Engineer: Which surface does this nanobody cover on its target, a Fur family transcriptional regulator?

The target sequence is: MKHNDDLVLDIIKNNTKSLTAYEILSKVQKLKKIQPMSVYRSLKNLQTQGKIHKSNQNKSFLLCNEGDHEHDHNPILVICKDCGKTEELEVNTFSKLLSNLKTKANFQFQNFQMEVSSTCKGCN

The starting nanobody is: QLQLVESGGGLVQAGGSLRLSCTASGSTGPVGWFRQGPGKEREFVAYISTSGSTTYYADSVKGRFTISRDNAKNTLYLQMNSLKSEDTAVYYCAAYTRGPGLRLVWGKGTRVTVSS

This is the structural model for those sequences.
């Protein structure tokens, strides 16, 4: 169980673009026999631990820039429409915008994930 | 283009030891050893993570085989102890490339024959 998490994470670490659950499963299965549910469980475990993020736009996973910072981590993801390259941005100025939005909402903000569709330099 | 070359195969008596090497032409992602015995399908033997910190073995070799890697030399090793006739096979290393579109690349194999 724990070694499956390590293998899944290793696959994600070594790809410069994000991978879907199916792509990850296919790559892991070339190295060992494993059931799909075990890979999906590993992905959920790694997300909960803050080691990876899931992009909802393209249903793919990428390594977290901050490592194991699982609490209060609010990623900003940029996704290339052409090649699927996905990066997490570190944007220091975003906190001011968030503060303004927090005062206008009827909800207590806890966590968020922002996703930005773009075209990477390699595809431009 | 990533290339993998295995070496260290040969003839050995049951109970003996061999050390296989796999030299890569560049840095790799996850790597493993596989083997194919006469008339059998290729099977998983051992895996080592990119950093070398995590290893995993097939049940048939656990406790007898040890995988390691030296990333400075782009070399993967398989130490095989307490060899059995069932270990007779062509041994292949395989490694994922690094970067976009990970691909599994295979070596040409090295033959190991375990005589009784």
């Amino acid at each position: 169980m724990k070694h499956n998490d390590d293998l899944v994470l290793d696959i994600i670490k070594n790809n410069t673009k994000s991978l879907t659950a199916y792509e990850i499963l296919s790559k892991v299965q070339k190295l060992k026999k494993i059931q799909p549910m075990s890979v999906y469980r590993s992905l959920k475990n790694l997300q909960t631990q803050g080691k990876i993020h899931k992009s909802n736009q393209n249903k793919s996973f990428l390594l977290c820039n901050e490592g194991d910072h699982e609490h209060d981590h609010n990623p900003i993801l940029v996704i290339c429409k052409d090649c699927g390259k996905t990066e997490e941005l570190e944007v220091n100025t975003f906190s001011k915008l968030l503060s303004n939005l927090k005062t206008k909402a009827n909800f207590q903000f806890q966590n968020f994930q922002m996703e930005v569709s773009s075209t990477c330099k390699g595809c431009n | 283009q990533l290339q993998l070359v295995e070496s260290g195969g040969g003839l050995v008596q049951a109970g003996g030891s061999l050390r296989l090497s796999c030299t890569a032409s560049g840095s790799t992602g996850p790597v493993g050893w596989f083997r194919q015995g006469p008339g059998k399908e290729r099977e998983f033997v051992a895996y080592i993570s990119t950093s070398g910190s995590t290893t995993y073995y097939a049940d048939s070799v656990k406790g007898r085989f040890t995988i390691s890697r030296d990333n400075a030399k782009n070399t993967l090793y398989l130490q095989m102890n307490s060899l059995k006739s069932e270990d007779t096979a062509v041994y292949y290393c395989a490694a994922y490339t690094r970067g976009p579109g990970l691909r599994l690349v295979w070596g040409k194999g090295t033959r190991v024959t375990v005589s009784s």

Analyst: It covers two helices near the target's N-terminus and the loops beside them. Target residues Leu7, Ile11 and Leu31 form a hydrophobic patch, bordered by Asp6, Asp10, Asn14, Asn15 and Thr16 on the one hand and Lys27, Lys30 and Lys32 on the other. Numbering is sequential along each chain, with no antibody scheme. All structures and binding effects here are computed rather than measured.

Engineer: Briefly, what does the first step, G101N, do to binding?

Analyst: It is predicted to improve it. Binder Gly101 only grazes target Asn15, while Asn101 lightly touches Lys27 as well. The backbones of binder Pro100 and Leu102 gain hydrogen bonds to Asn15, although Pro100 stops packing against target Thr16, and binder Phe44 against target Leu31. Replacing a flexible glycine may settle the loop in a shape suited to those bonds. G101N joins the baseline, the best design so far, on which each step is built and judged.

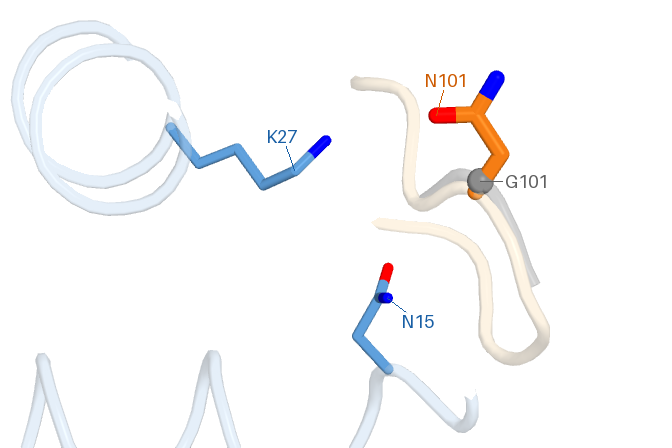
G101N beside target Asn15 and Lys27, with the old side chain gray, the new one orange and target residues blue. Here and below, any dashes link polar atoms that lie close in one sampled model; the discussion ignores those that don't recur across predictions.

Engineer: Might the G29T+Y56H variant be expected to bind more poorly?

Analyst: Yes, far poorer binding is expected. Binder Gly29 skims target Asn14, and binder Tyr56 rests against target His3 and Lys32. The variant has no reliable placement on the target. Histidine may supply too little packing surface, or threonine may distort the loop, but the two effects cannot be separated.

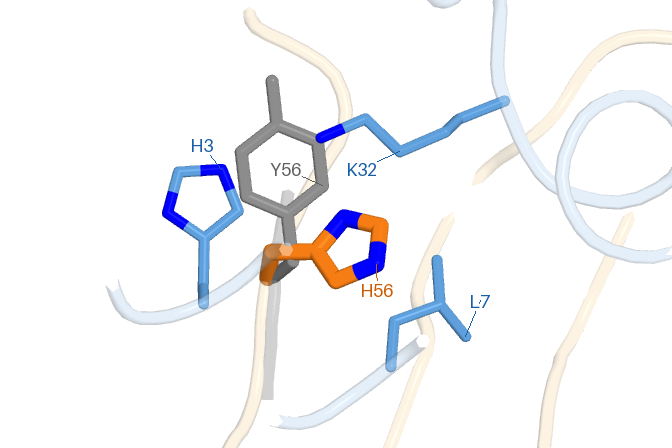
Y56H with target His3, Leu7 and Lys32.

Engineer: Is the interaction likely to be reinforced by G99Q?

Analyst: No, it is predicted to be badly undermined. Binder Gly99 forms backbone-to-backbone hydrogen bonds with target Asn14 and Thr16, and with glutamine no convincing complex emerges. Such a close approach of main chains may leave little room for a side chain.

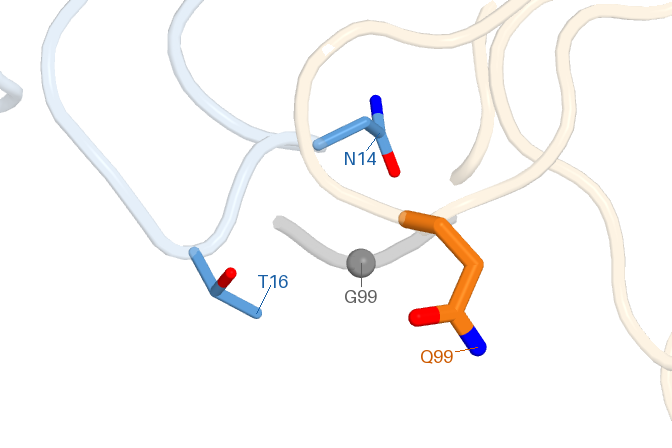
G99Q with target Asn14 and Thr16.

Engineer: Is binding impaired by Y47R?

Analyst: Yes, severely, in the prediction. Binder Tyr47 lies against target Leu7 and Leu31 and hydrogen-bonds to Asp10. Arginine could in principle pair with that aspartate, but the variant finds no dependable binding position. Putting a charge against the leucines is a plausible cost.

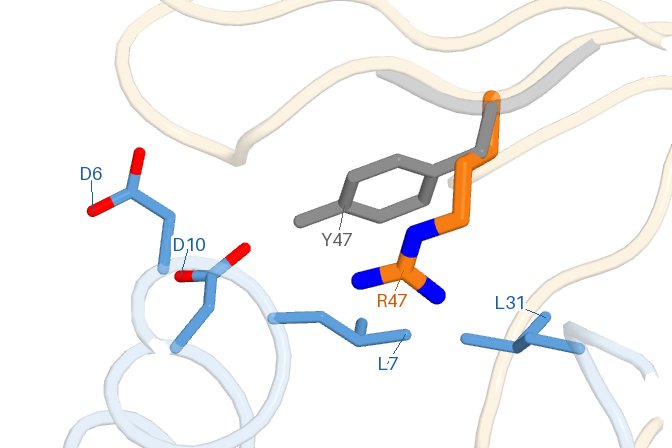
Y47R overlaid on the earlier design's pose, with target Asp6, Leu7, Asp10 and Leu31.

Engineer: Would S53R be a step backward for this binder?

Analyst: No, the prediction is more like standing still. Neither serine nor arginine at binder position 53 keeps a lasting contact with the target, so the added charge apparently goes unused. The baseline stays as it is.

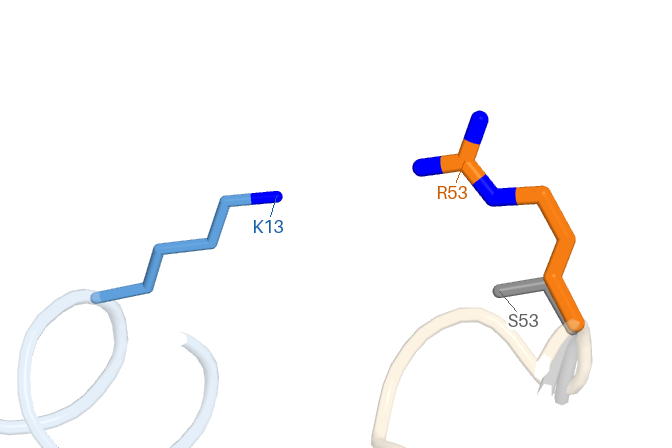
S53R with target Lys13.

Engineer: How should T50W rank against the baseline?

Analyst: Far below it in predicted binding. Binder Thr50 hydrogen-bonds to target Asp10 through its backbone, and to both Asp10 and Asn14 through its hydroxyl. The tryptophan variant cannot be placed with confidence. It lacks the hydroxyl, and its large ring probably crowds this polar spot.

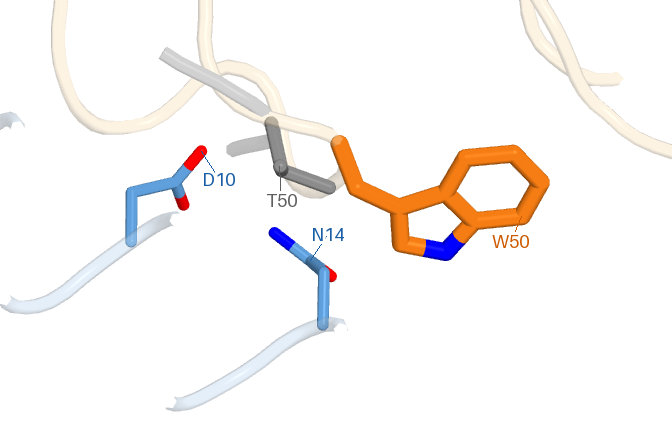
T50W with target Asp10 and Asn14.

Engineer: In brief, what does S49F+P100L do to binding?

Analyst: It is predicted to impair it greatly. Binder Ser49 just reaches target Asp10, and the backbone of binder Pro100 bonds to target Asn15. No trustworthy arrangement remains after the changes. Phenylalanine could be too bulky, or the loop could need proline's rigidity; neither is tested alone.

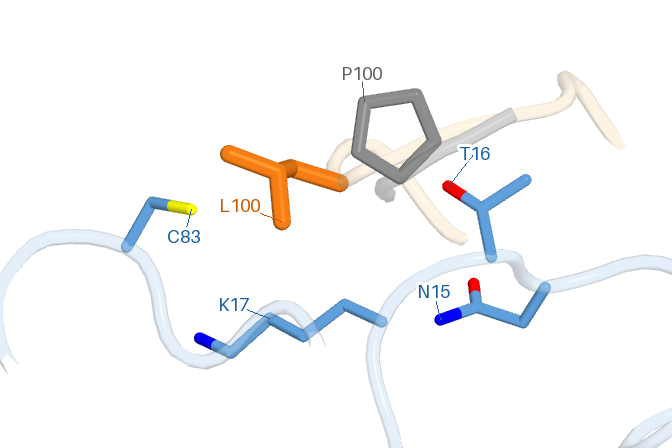
P100L overlaid on the earlier design's pose, with target Asn15, Thr16, Lys17 and Cys83.

Engineer: Might R98L be expected to weaken binding?

Analyst: Yes, much weaker binding is expected. Binder Arg98 donates a hydrogen bond to target Asn14, which a leucine side chain cannot do, and the variant has no well-defined docking position. A hydrophobic group seems a poor match for this polar edge.

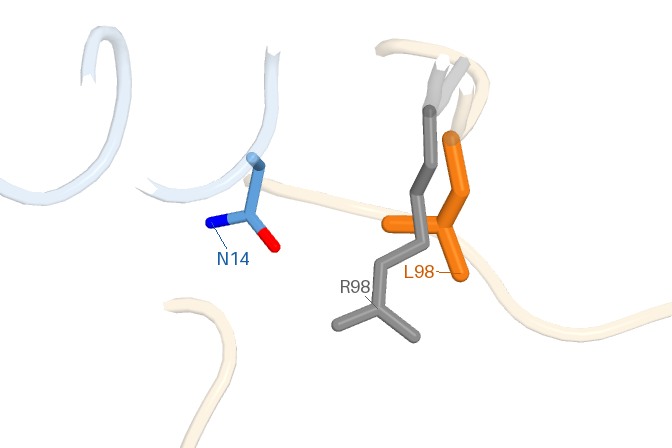
R98L with target Asn14.

Engineer: Is Y96W likely to strengthen the interaction?

Analyst: No, it is predicted to weaken it sharply. Binder Tyr96 nestles against target Ile11, Lys27 and Leu31, with its hydroxyl bonded to the Lys27 backbone. Tryptophan yields no credible complex. It is aromatic too, but wider and without the hydroxyl, so it probably cannot do both jobs.

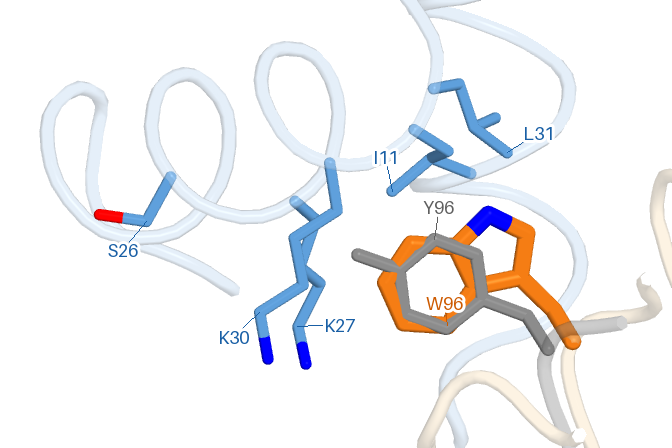
Y96W with target Ile11, Ser26, Lys27, Lys30 and Leu31.

Engineer: Is binding impaired by V31A+S53R?

Analyst: Not at all; predicted binding is enhanced. Binder Val31 has no stable target contact, Ala31 only brushes the target's Leu31, and binder position 53 still has no steady partner. Since S53R alone makes little difference, V31A probably supplies the gain, though the two might cooperate. The contacts do not explain it; perhaps the smaller residue lets its neighbours settle. Both changes enter the baseline.

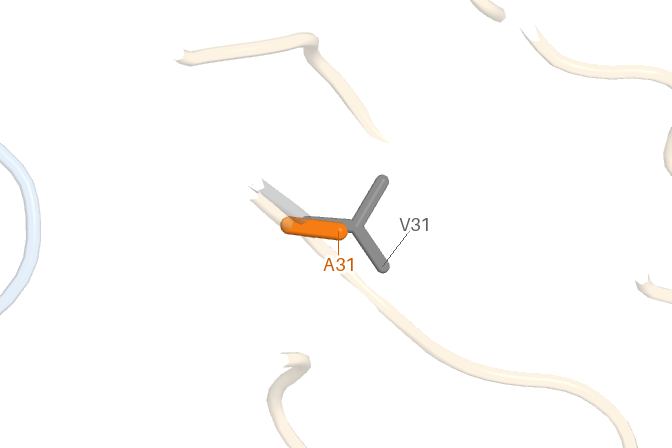
V31A, with no target residue close enough to be drawn.

Engineer: On this new baseline, would Y96W be a step backward?

Analyst: Yes, computed binding again worsens greatly. Binder Tyr96 still packs against target Ile11, Lys27 and Leu31 and bonds to the Lys27 backbone, while the tryptophan variant again lacks a reliable placement. The changes at binder positions 31 and 53 evidently do not help it fit.

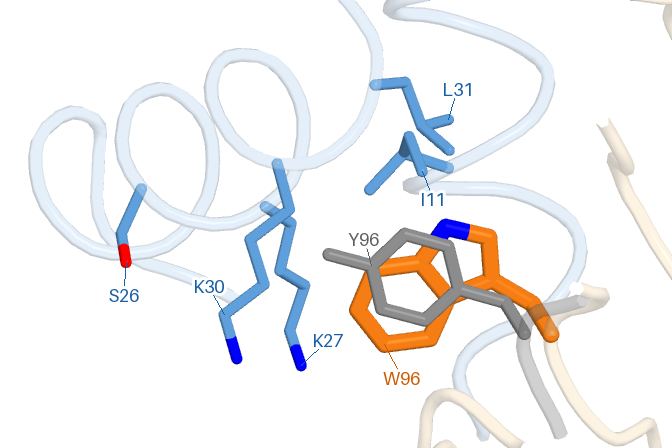
Y96W on the updated baseline, with target Ile11, Ser26, Lys27, Lys30 and Leu31.

Engineer: Where should G99Y rank against the baseline?

Analyst: Far below it, by prediction. Binder Gly99 holds its backbone against those of target Asn14 and Thr16, whereas the tyrosine variant has no clear binding mode. As with glutamine, the side chain may obstruct that approach.

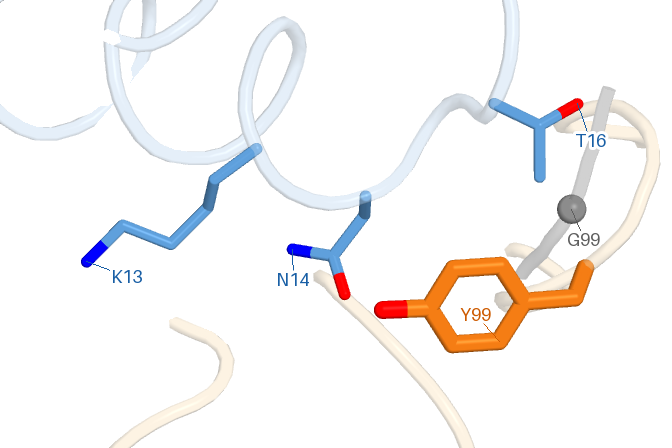
G99Y with target Lys13, Asn14 and Thr16.

Engineer: And briefly, G99H and binding?

Analyst: It is predicted to impair it heavily. Binder His99 makes only glancing contact with target Asn14 and Asn15, and glycine's backbone bonds to Asn14 and Thr16 are gone. That supports the idea that a side chain here disrupts the main-chain pairing.

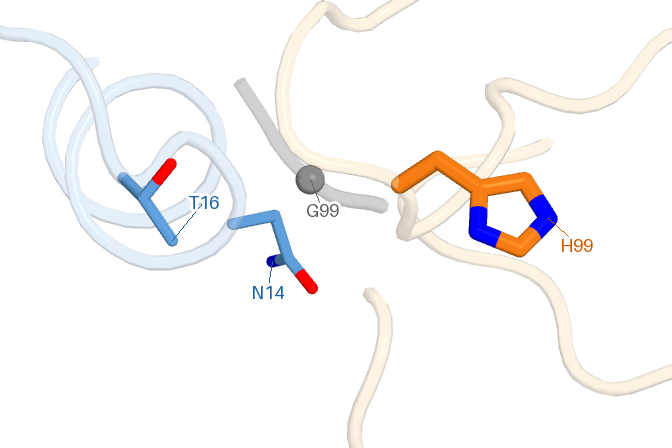
G99H with target Asn14 and Thr16.

Engineer: Might Y96T+R98H be expected to bind less well?

Analyst: Yes, it is expected to bind far less well, and its position on the target is uncertain. Threonine is probably too short to replace binder Tyr96 against target Ile11, Lys27 and Leu31, and histidine may not reach target Asn14 as binder Arg98 does. Either change or both could be responsible.

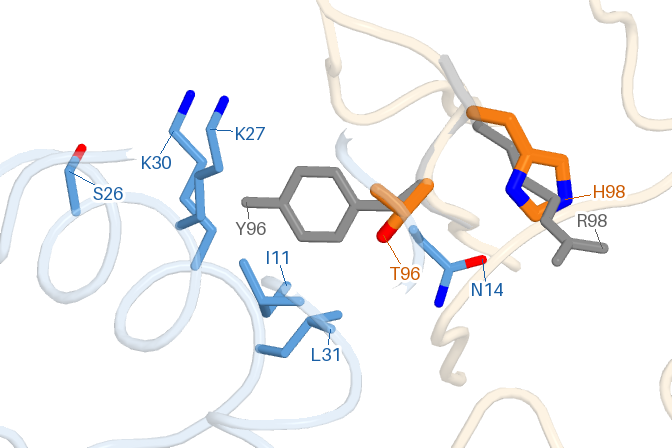
Y96T+R98H overlaid on the earlier design's pose, with target Ile11, Asn14, Ser26, Lys27, Lys30 and Leu31.

Engineer: Is the interaction likely to be reinforced by L102S?

Analyst: No, it is predicted to stay much as it is. Binder Leu102 packs against target Ile11, Asn14, Asn15 and Lys27. Serine gives up that packing and the backbone bond to Asn15, but keeps the one to Lys27 and adds a hydrogen bond to Asn14. Elsewhere, binder Pro30 gains packing against Ile11 and Asn14, and binder Thr97 gains a backbone bond to Asn14, while binder Thr50 loses its bond to that residue. Gains and losses appear to cancel, and the baseline keeps leucine.

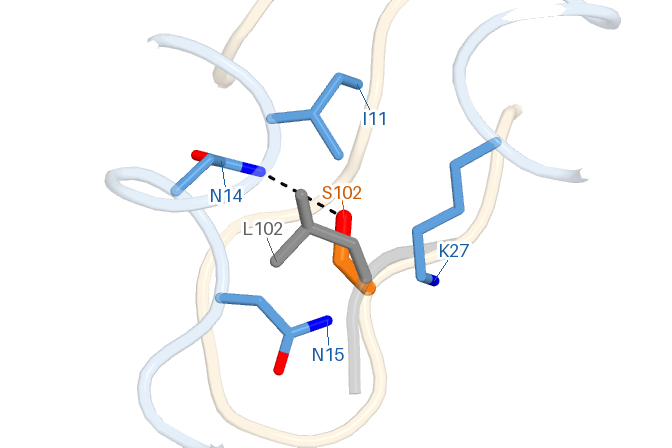
L102S with target Ile11, Asn14, Asn15 and Lys27.

Engineer: Does T55V impair binding?

Analyst: No, modelled binding is preserved. Threonine and valine are similar in shape, and at binder position 55 both merely graze target His3. The hydroxyl seems to matter little, and the change is not carried forward.

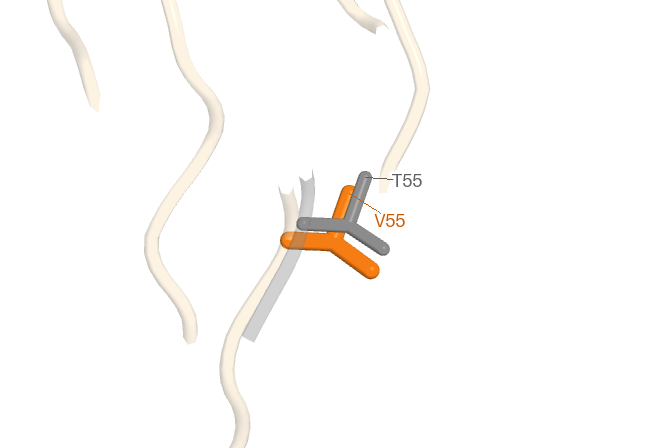
T55V, with no target residue near enough to be drawn.

Engineer: Would Y47V be a step backward?

Analyst: No, it is a predicted step forward. In this baseline binder Tyr47 packs against target Leu7 and Leu31, and valine keeps only Leu31. However, binder Phe44 now meets target Lys32, and binder Tyr56 gains hydrogen bonds to the backbone of target His3 and Leu7. A smaller side chain may let these neighbours move in while still offering Leu31 a nonpolar partner, unlike arginine. Y47V joins the baseline.

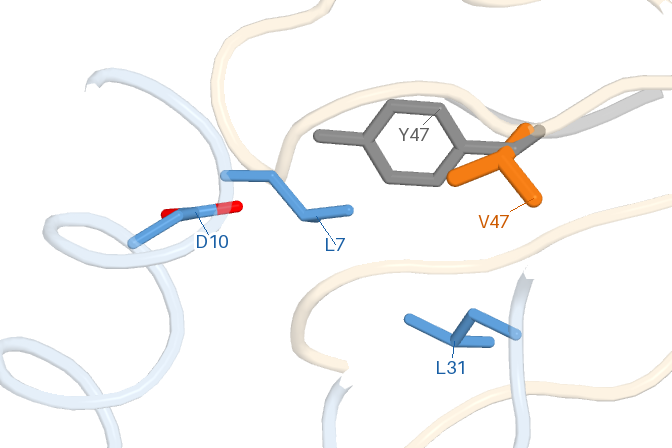
Y47V with target Leu7, Asp10 and Leu31.

Engineer: How should G99N rank against that baseline?

Analyst: Below it in predicted binding. Binder Asn99 leans on target Thr16 but loses glycine's backbone bonds to Asn14 and Thr16, and binder Pro100 loses its bond to target Asn15. Asparagine can adopt some backbone shapes typical of glycine, which might explain why the loss is milder than with the other replacements, although the baseline also differs. Glycine stays.

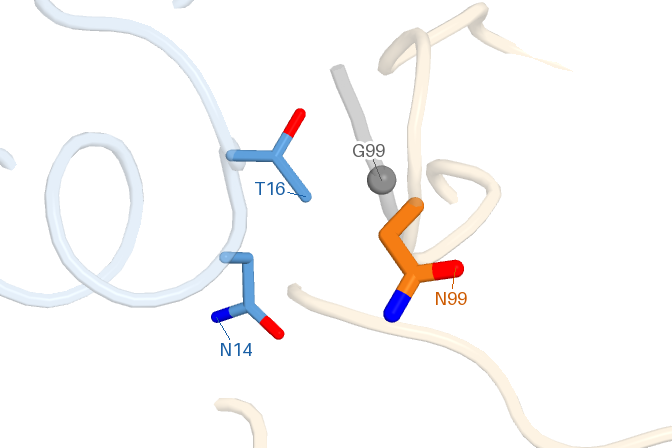
G99N with target Asn14 and Thr16.

Engineer: Which design comes out best overall?

Analyst: The one carrying V31A+Y47V+S53R+G101N. It ranks far above the start in predicted binding, and its interface is modelled with moderate confidence. In that model, binder Asn101 also hydrogen-bonds to target Lys27.

Its sequence is: QLQLVESGGGLVQAGGSLRLSCTASGSTGPAGWFRQGPGKEREFVAVISTSGRTTYYADSVKGRFTISRDNAKNTLYLQMNSLKSEDTAVYYCAAYTRGPNLRLVWGKGTRVTVSS

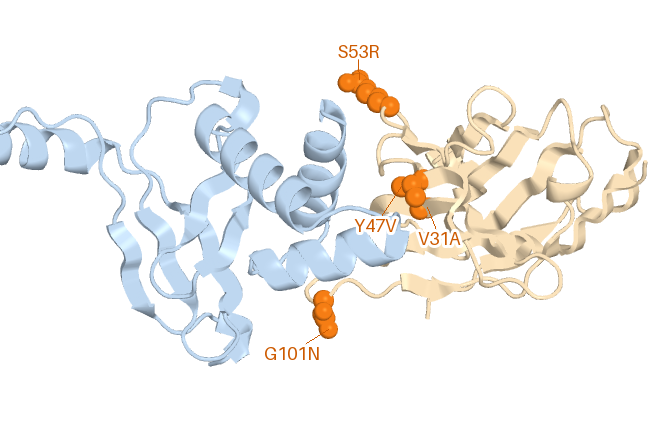
The whole final complex, with the target pale blue, the binder pale orange and the side chains that differ from the start as orange spheres.

Engineer: So what does this target want from a binder?

Analyst: Over the hydrophobic patch, the predictions favor side chains of well-matched size. Binder Tyr96 combines packing with a hydrogen bond to the target's backbone, and a compact, nonpolar valine at binder position 47 appears to let Phe44 and Tyr56 engage. Alanine is favored at binder position 31, at least alongside Arg53.

Along the polar edge, from target Asp10 to Thr16, they favor hydrogen bonding: a small hydroxyl side chain at binder position 50, a long donor such as arginine at 98, glycine at 99 for backbone pairing, and asparagine at 101. Binder positions 53, 55 and 102 tolerate the replacements tried.

They argue against adding a side chain at 99, tryptophan at 50 or 96, arginine at 47 and leucine at 98. On this surface, extra bulk is generally expected to help less than preserving close hydrogen bonds and leaving neighbouring residues room to fit.